A minibinder against a Campylobacterota Roadblock/LC7 protein

The starting design is an 86-residue minibinder that lays three strands against its target, a Roadblock/LC7 family protein from Campylobacterota. Every structure and effect described here comes from computational prediction of the interface, not from measurement.

Target sequence: MIEFDQAMKRLRSVNGYLGSAVLNFSGETLYMDEENTNVDIAYSASIFNDAFRMISESSLDVGFAEASLVEARTEDGHVFLVNSSGDTSGDNFSKLTTFAIFRDDGNVALAKMIMEKAVKNMSQAMKEL

Starting binder sequence: MTFEELLQKVLRDIDEALKNFSPETVEEAKAKARSIMEGPNARGLKIKVMLATGAQGKKKVAIILVKATYPDGSVEKFLHSIKDSN

Structure prediction before any mutation:
């Protein structure tokens, strides 16, 4: 059994945290937290996941691997993080994307470490199906 | 294992996995799991079921994952999510 909300719980306590989501391969939201923000997290995750896929396709077009993490900083002091579980050997079903928004003065480095581990652990659990 | 034995195991797993969900959501999950499994069963496919939980805001989310395997080894996968009624 997989508990997506439990896997993302540690991220919620990182300084600067505003919200997060987990999306499956088809873009469906499996987890979302917008309790302490006015930001529409589901919409934001969807839009930034689209941007992430475009960056990943661009990377492939120039001869590199797909994107694993994208960090975007805004002029108004926010950071968007998008992190993919990566290639699952042709099995897209277990491919997951995590999304988070932080203040730019938050512990973004710790957030990235937590997100990388979480997305890999969740994807691995889905592969065990 | 027969389909009936598999189904009864899945219904028990739903009770355990969703023990903190409203009874309405638990019954909806059971009905949906049965519905998803019936088609593959009628086609003689091998069925595996996994349960997951998530959240959307304050609402808990139940997730049913099903893998159906054809005799040639090819696979169909299903995902269905249900937002807790409470």
């Amino acid at each position: 059994m997989i508990e997506f909300d439990q896997a993302m719980k540690r991220l919620r306590s990182v300084n600067g945290y505003l919200g997060s989501a987990v999306l499956n391969f088809s873009g469906e939201t499996l987890y979302m937290d917008e309790e302490n923000t006015n930001v529409d997290i589901a919409y934001s995750a969807s839009i930034f996941n689209d941007a992430f896929r475009m960056i990943s396709e661009s990377s492939l077009d120039v001869g590199f691997a797909e994107a694993s993490l994208v960090e975007a900083r805004t002029e108004d002091g926010h950071v968007f993080l998008v992190n993919s579980s990566g290639d699952t050997s042709g099995d897209n079903f277990s491919k997951l994307t995590t999304f988070a928004i932080f203040r730019d003065d938050g512990n973004v480095a710790l957030a990235k470490m937590i997100m990388e581990k979480a997305v890999k652990n969740m994807s691995q659990a889905m592969k065990e199906l | 294992m027969t389909f009936e034995e598999l189904l009864q195991k899945v219904l028990r797993d739903i009770d355990e996995a969703l023990k903190n969900f409203s009874p309405e959501t638990v019954e909806e999950a059971k009905a949906k799991a049965r519905s998803i499994m019936e088609g593959p069963n009628a086609r003689g496919l091998k069925i595996k079921v996994m349960l997951a939980t998530g959240a959307q805001g304050k609402k808990k989310v139940a997730i049913i994952l099903v893998k159906a395997t054809y005799p040639d080894g090819s696979v169909e996968k299903f995902l269905h999510s249900i937002k807790d009624s409470n």

The binder's first strand forms backbone hydrogen bonds through L51 and T53 to target I2 and F4. Further along, binder A55 and loop residue G57 pair with the backbone of target M32, and binder Q56 bonds to that of target T29. Binder M50, A52, I63, L65 and L79 cover a nonpolar surface made of target I2, F4, L30, F93 and L129. Around it, binder K48 and K67 meet target L129, K77 forms a salt bridge with target D91, and S81 hydrogen bonds to target E28. This design is the first baseline, and any variant that improves on the baseline replaces it.

K48R/L51G/A55E makes predicted binding much weaker. In the baseline, K48 rests on target L129, L51 pairs with target I2, and A55 lies against target Y31. The variant cannot be placed reliably. Glycine may loosen the first strand, and glutamate may be repelled by nearby acidic target residues, but the substitutions cannot be judged separately.

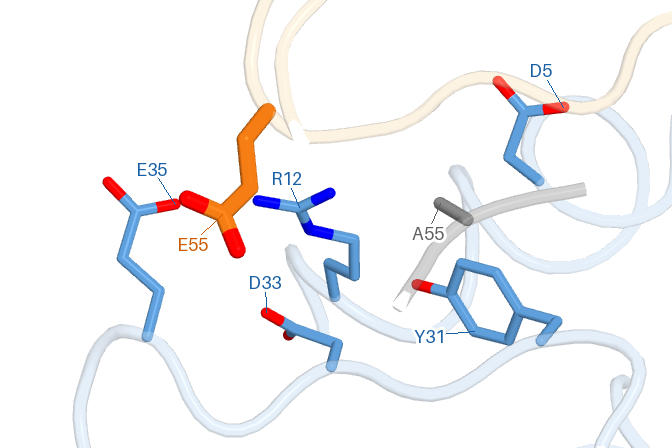
A55E is overlaid on the baseline pose near target D5, Y31 and D33, with the old side chain gray, the new one orange and target residues blue. Each close-up shows one of several predicted models, with close polar atoms joined by dashes; a bond that most other predictions lack is treated as absent in the text.

I63S is computed to be strongly unfavorable. The isoleucine reaches from the second strand to target F4 and L30, and with serine no dependable binding mode emerges. A small polar side chain probably leaves these greasy residues poorly covered.

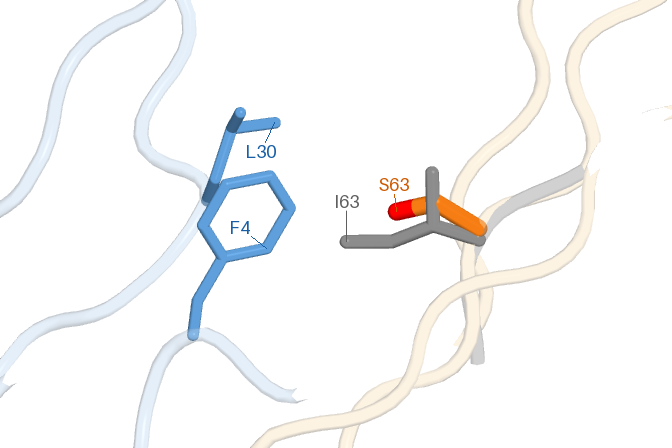
I63S is overlaid on the baseline pose beside target F4 and L30.

With K48V/Q56N, predicted affinity decreases. Both first-strand side chains become shorter, so valine may fall short of target L129, and asparagine may miss the hydrogen bond that glutamine makes to the target T29 backbone. The variant's placement is too uncertain to confirm either idea.

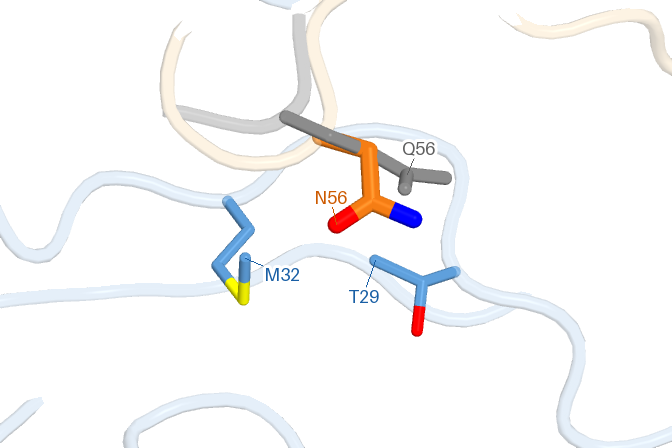
Q56N is shown with target T29 and M32.

K77L/L79R underperforms badly in silico. On the baseline's third strand, K77 pairs with target D91 and leans on target F93, while L79 covers target L30 and F93. The variant, which has no convincing pose, swaps the charged and nonpolar positions. This plausibly costs a salt bridge while pushing a charge onto a hydrophobic patch.

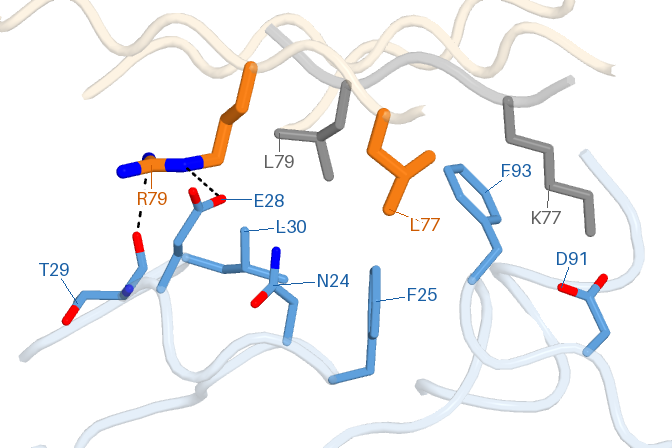
K77L and L79R appear with target E28, L30, D91 and F93.

For A55M/K77Y, predicted binding is far weaker. Methionine may be too large where A55 fits against target Y31 and pairs with target M32, and tyrosine cannot reproduce the salt bridge from K77 to target D91. Without a trustworthy model of the complex, the share of each is unknown.

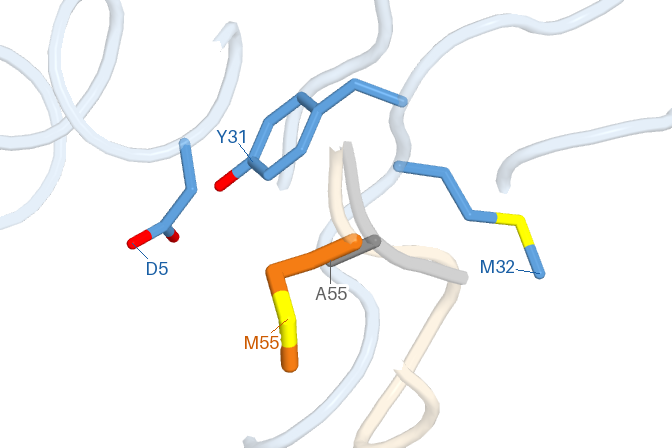
A55M is shown among target D5, Y31 and M32.

F78M outperforms the baseline in silico and is carried forward. This third-strand residue only grazes target F93, whether it is phenylalanine or the more flexible methionine, so the contacts do not explain the gain.

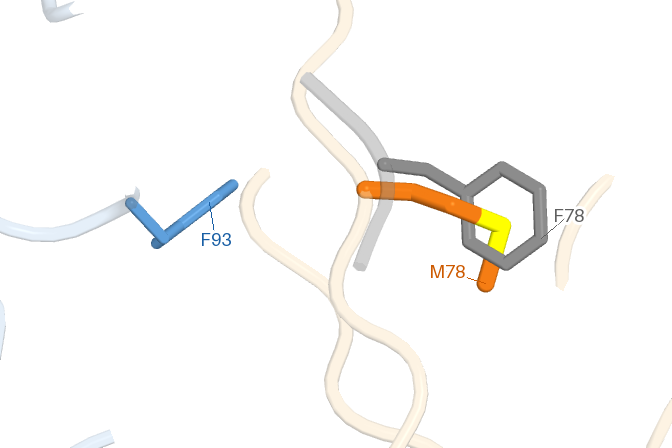
F78M is shown next to target F93.

G57S sharply decreases predicted affinity. The loop glycine makes a backbone hydrogen bond with target M32, whereas the serine variant finds no clear position on the target. Glycine allows backbone angles that other residues disfavor, so serine may alter the loop in a way this particular baseline accommodates poorly.

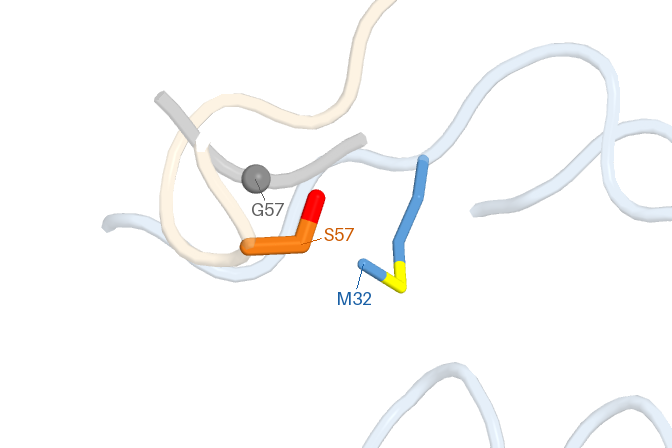
G57S appears beside target M32.

V66T/K77Y is computed to be unfavorable. Y77 lies against target F93 and L129 but trades the salt bridge with target D91 for a hydrogen bond, and position 66 loses its faint touch on target L129. Elsewhere, binder K58 reaches target E35, while binder L79 leaves target L30 and F93 and binder S81 loses its bond to target E28. The third strand's losses may outweigh the new contacts.

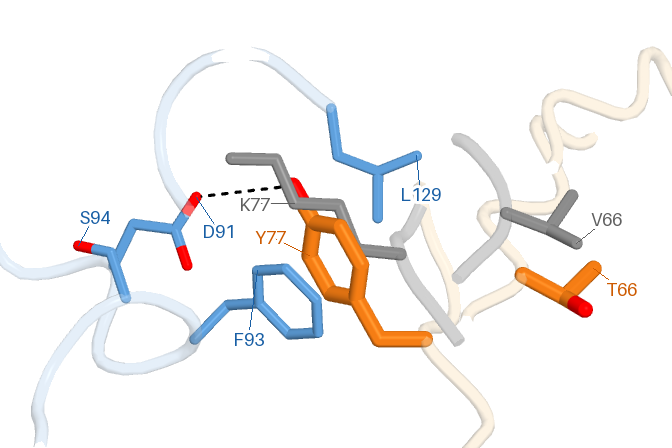
V66T and K77Y are shown with target D91, F93 and L129.

L51F/A55V gives much weaker predicted binding. The backbone bonds to target I2 and M32 survive, V55 touches target D5 as well as Y31, and binder M50 gains target M126. However, the backbone bond that A55 makes to target L30 in the current baseline is gone. Branched valine may hinder close strand pairing, although F51 could also contribute.

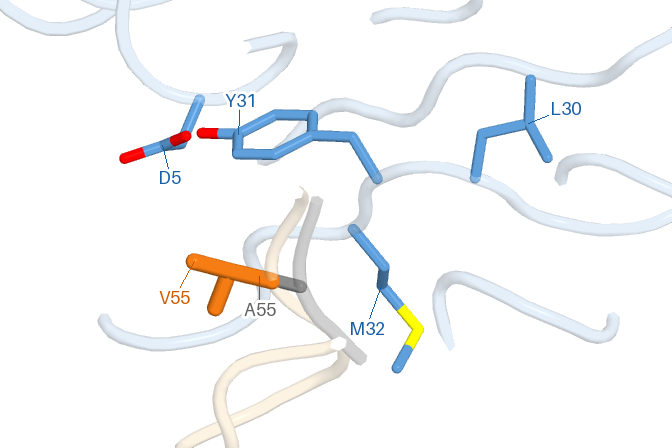
A55V appears with target D5, L30, Y31 and M32.

With G57S/I63F, predicted affinity increases greatly, and both substitutions join F78M in the baseline. F63 covers target F4 and L30 as isoleucine did, while S57 only brushes target M32, without glycine's backbone bond. Binder Q56 gains packing on target T29 and binder K77 on target L129, though binder L79 loses target L30. Since G57S alone is unfavorable, the gain points to I63F, whose broad ring probably fills the nonpolar patch better.

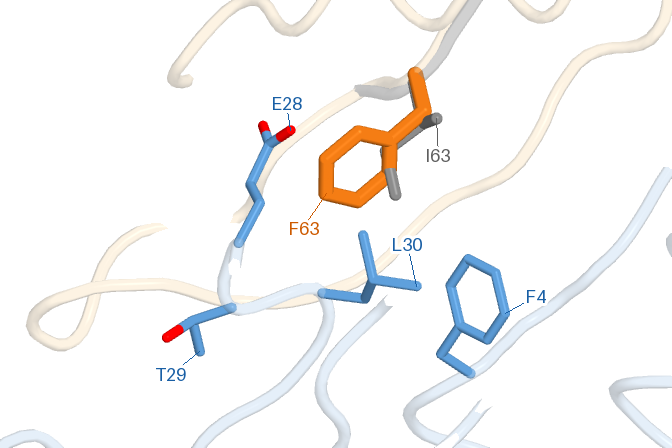
I63F is shown with target F4, E28, T29 and L30.

A52G underperforms this new baseline by a wide margin in silico. The alanine methyl group sits against target I2 and F4, and without it the complex is poorly defined. Lost packing and a more flexible first strand are plausible costs when nothing else changes.

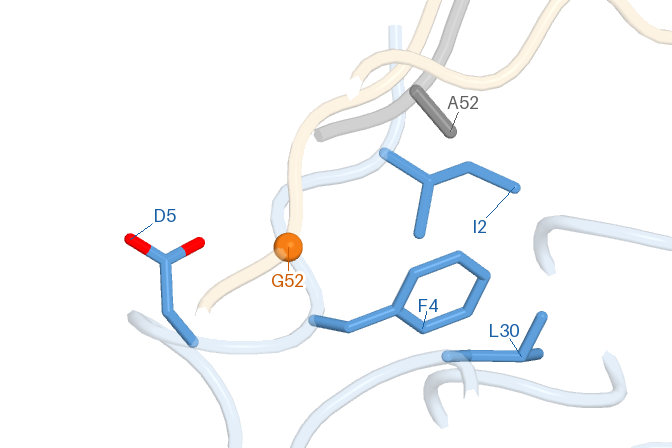
A52G is superimposed on the baseline pose near target I2 and F4.

K48L/T53V/S57M is computed to be highly unfavorable. In the baseline, K48 bonds to the backbone of target E128 and rests on L129, T53 pairs with target I2 and F4, and S57 lightly touches target M32. All three replacements remove a side chain's ability to hydrogen bond, which may matter, but there is no reliable pose to show where the harm lies.

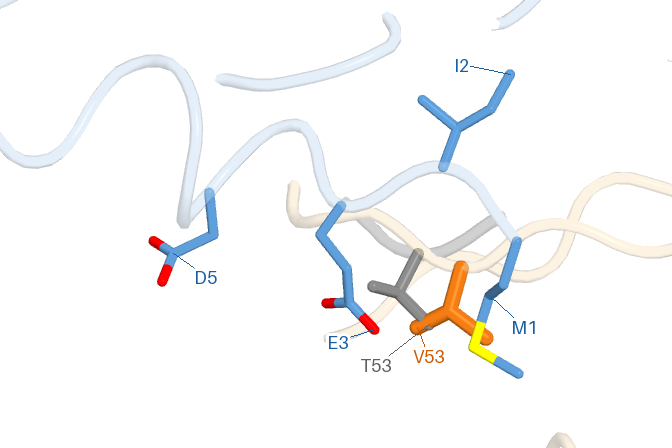
T53V appears with target M1, I2, E3 and D5.

A52G/Q56H/A68V makes predicted binding stronger, and all three substitutions enter the baseline. H56 keeps the bond to the target T29 backbone and now lies against target M32 instead of T29. G52 gives up alanine's packing and merely skims target M1 and I2, and position 68 has no lasting target contact before or after.

Nearby, binder T53 gains a hydrogen bond to target D5, and binder S57 bonds to the backbones of target M32 and E34. Binder A55 loses its bond to target L30, and binder L65 its contact with target L129. The first strand and loop seem to settle differently, which may be why A52G is tolerated here, but no single substitution can take the credit.

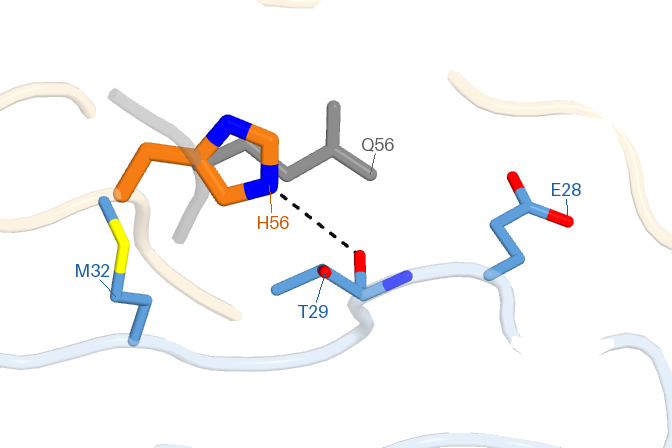
Q56H is shown with target E28, T29 and M32.

Predicted affinity falls steeply with G52W/T53V. Tryptophan puts a very large ring where glycine lies close to target M1 and I2, and valine keeps threonine's shape but lacks the hydroxyl for bonding to target D5. Crowding, the missing bond or both could explain why the variant has no well-defined placement.

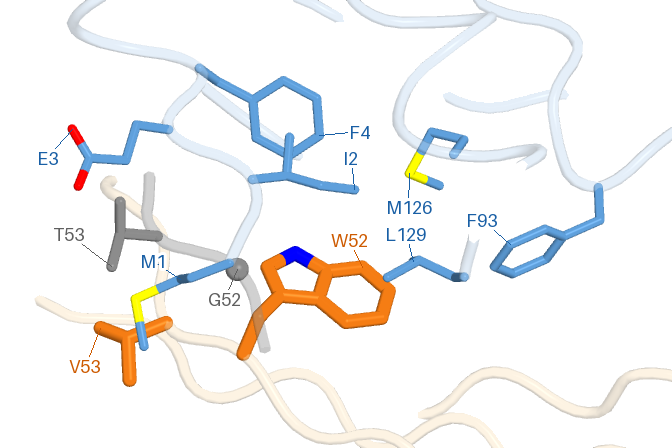
G52W and T53V appear with target M1, I2, F4 and L129.

T53R/M78V strongly underperforms in silico. The baseline's T53 holds the backbone of target I2 and F4 and bonds to D5, while M78 hardly meets target F93. That makes the long, charged arginine the likelier cause, though the variant's pose is uncertain and position 78 has already mattered without much contact.

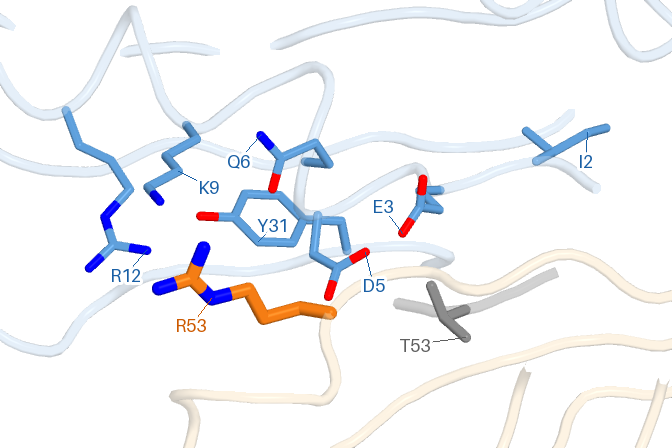
T53R is laid onto the baseline pose near target I2, E3, D5 and K9.

For F63W/K67F/L79V, predicted binding is much weaker. F63 and L79 together cover target F4, L30 and F93, and K67 bonds to the backbone of L129, the target's last residue. No credible complex is predicted. Tryptophan may overfill the patch and valine underfill it, while phenylalanine cannot supply lysine's hydrogen bond.

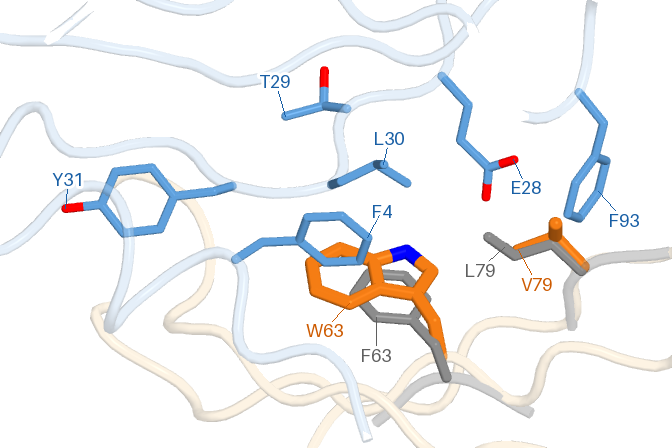
F63W and L79V are overlaid on the baseline pose with target F4, L30 and F93.

T53R/G54R brings a large decrease in predicted affinity. Adjacent arginines replace the threonine that bonds to target D5 and a glycine that just touches target D5 and L30. The variant's position is unresolved, but their bulk could disrupt strand pairing, and their charge may sit poorly near target K9 and R12.

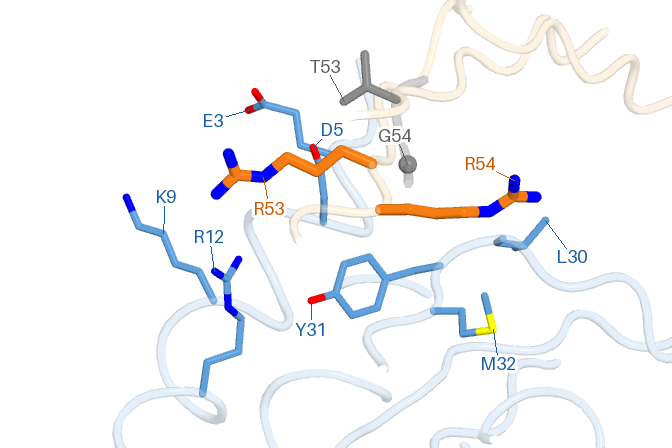
T53R and G54R are laid onto the baseline pose near target D5, K9, R12 and L30.

T53F is computed to be very unfavorable. Threonine's bonds to target I2, F4 and D5 give way to an unsettled pose, and here the effect belongs to position 53 alone. A compact, strand-favoring residue with a hydroxyl probably suits the neighborhood of target E3 and D5 better than an aromatic ring does.

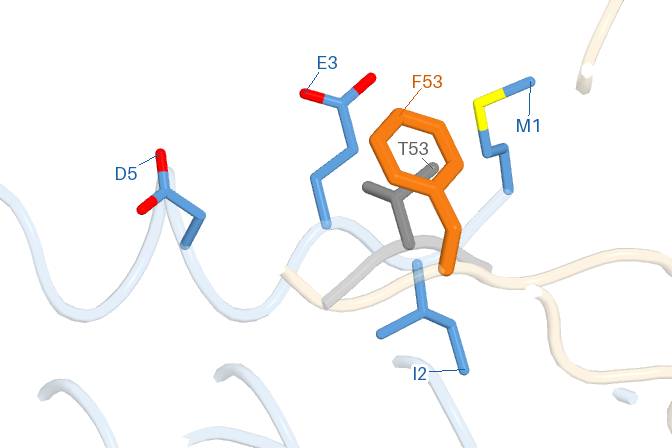
T53F is shown with target M1, I2, E3 and D5.

T53F/M78V/S81Y leaves predicted binding far weaker. F53 retains the backbone bonds to target I2 and F4 but loses the bond to D5. It rests on target M1, which binder helix residue A17 no longer contacts. V78 still just grazes target F93, and the faint contact at position 81 shifts from target E28 to T29. Together with T53F alone, this suggests that backbone pairing does not make up for losing the threonine side chain.

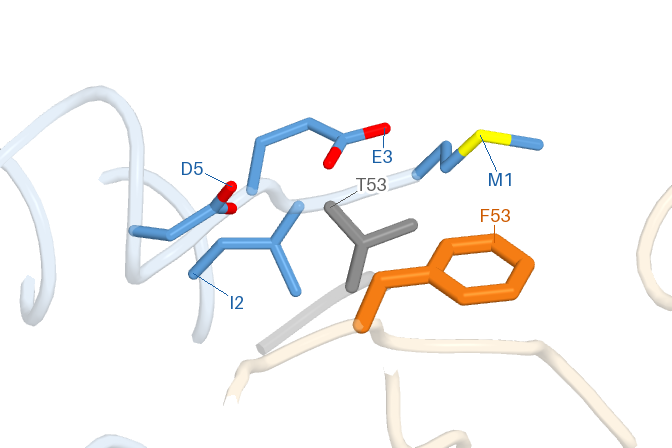
T53F in the triple variant appears with target M1, I2, E3 and D5.

The best design overall is A52G/Q56H/G57S/I63F/A68V/F78M. Its predicted binding is much stronger than that of the starting design, and its interface is modelled with confidence.

Final binder sequence: MTFEELLQKVLRDIDEALKNFSPETVEEAKAKARSIMEGPNARGLKIKVMLGTGAHSKKKVAFILVKVTYPDGSVEKMLHSIKDSN

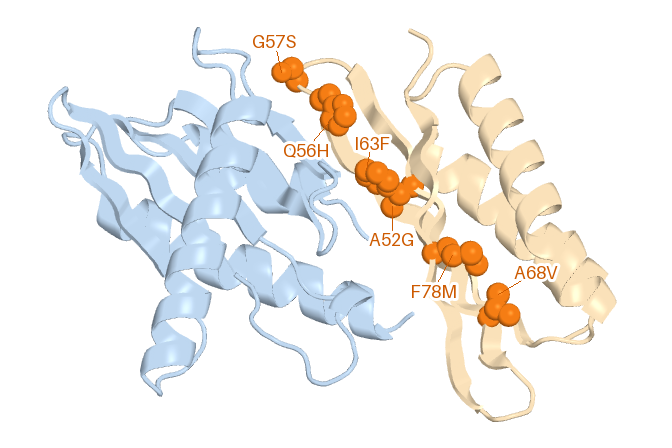
The final complex shows the target in pale blue and the binder in pale orange, with side chains that differ from the start as orange spheres.

The predictions favor a binder that pairs a strand and its following loop with the target backbone, through L51 and T53 at target I2 and F4, and through A55 and S57 at target M32. Along this stretch they prefer threonine at 53 to bond with target D5, and small residues at 52, 54 and 55. Histidine at 56 fits between target T29 and M32. Glycine at 52 and serine at 57 depend on context, since each is unfavorable alone and is accepted only alongside other substitutions.

Beside that strand, the predictions favor hydrophobic cover, most clearly phenylalanine at binder position 63 over target F4 and L30, supported by binder M50 on target I2 and L129 and binder L65 and L79 on target F93. Binder lysines line the edges, with K48 and K67 at target L129, K58 at target E35 and K77 at target D91. Methionine is preferred to phenylalanine at 78 for reasons the contacts do not reveal. The results argue against bulky side chains at binder positions 52 to 55, polar or charged residues at 63 and 79, and removal of the lysines at 48, 67 and 77, although much of that evidence comes from variants with several substitutions.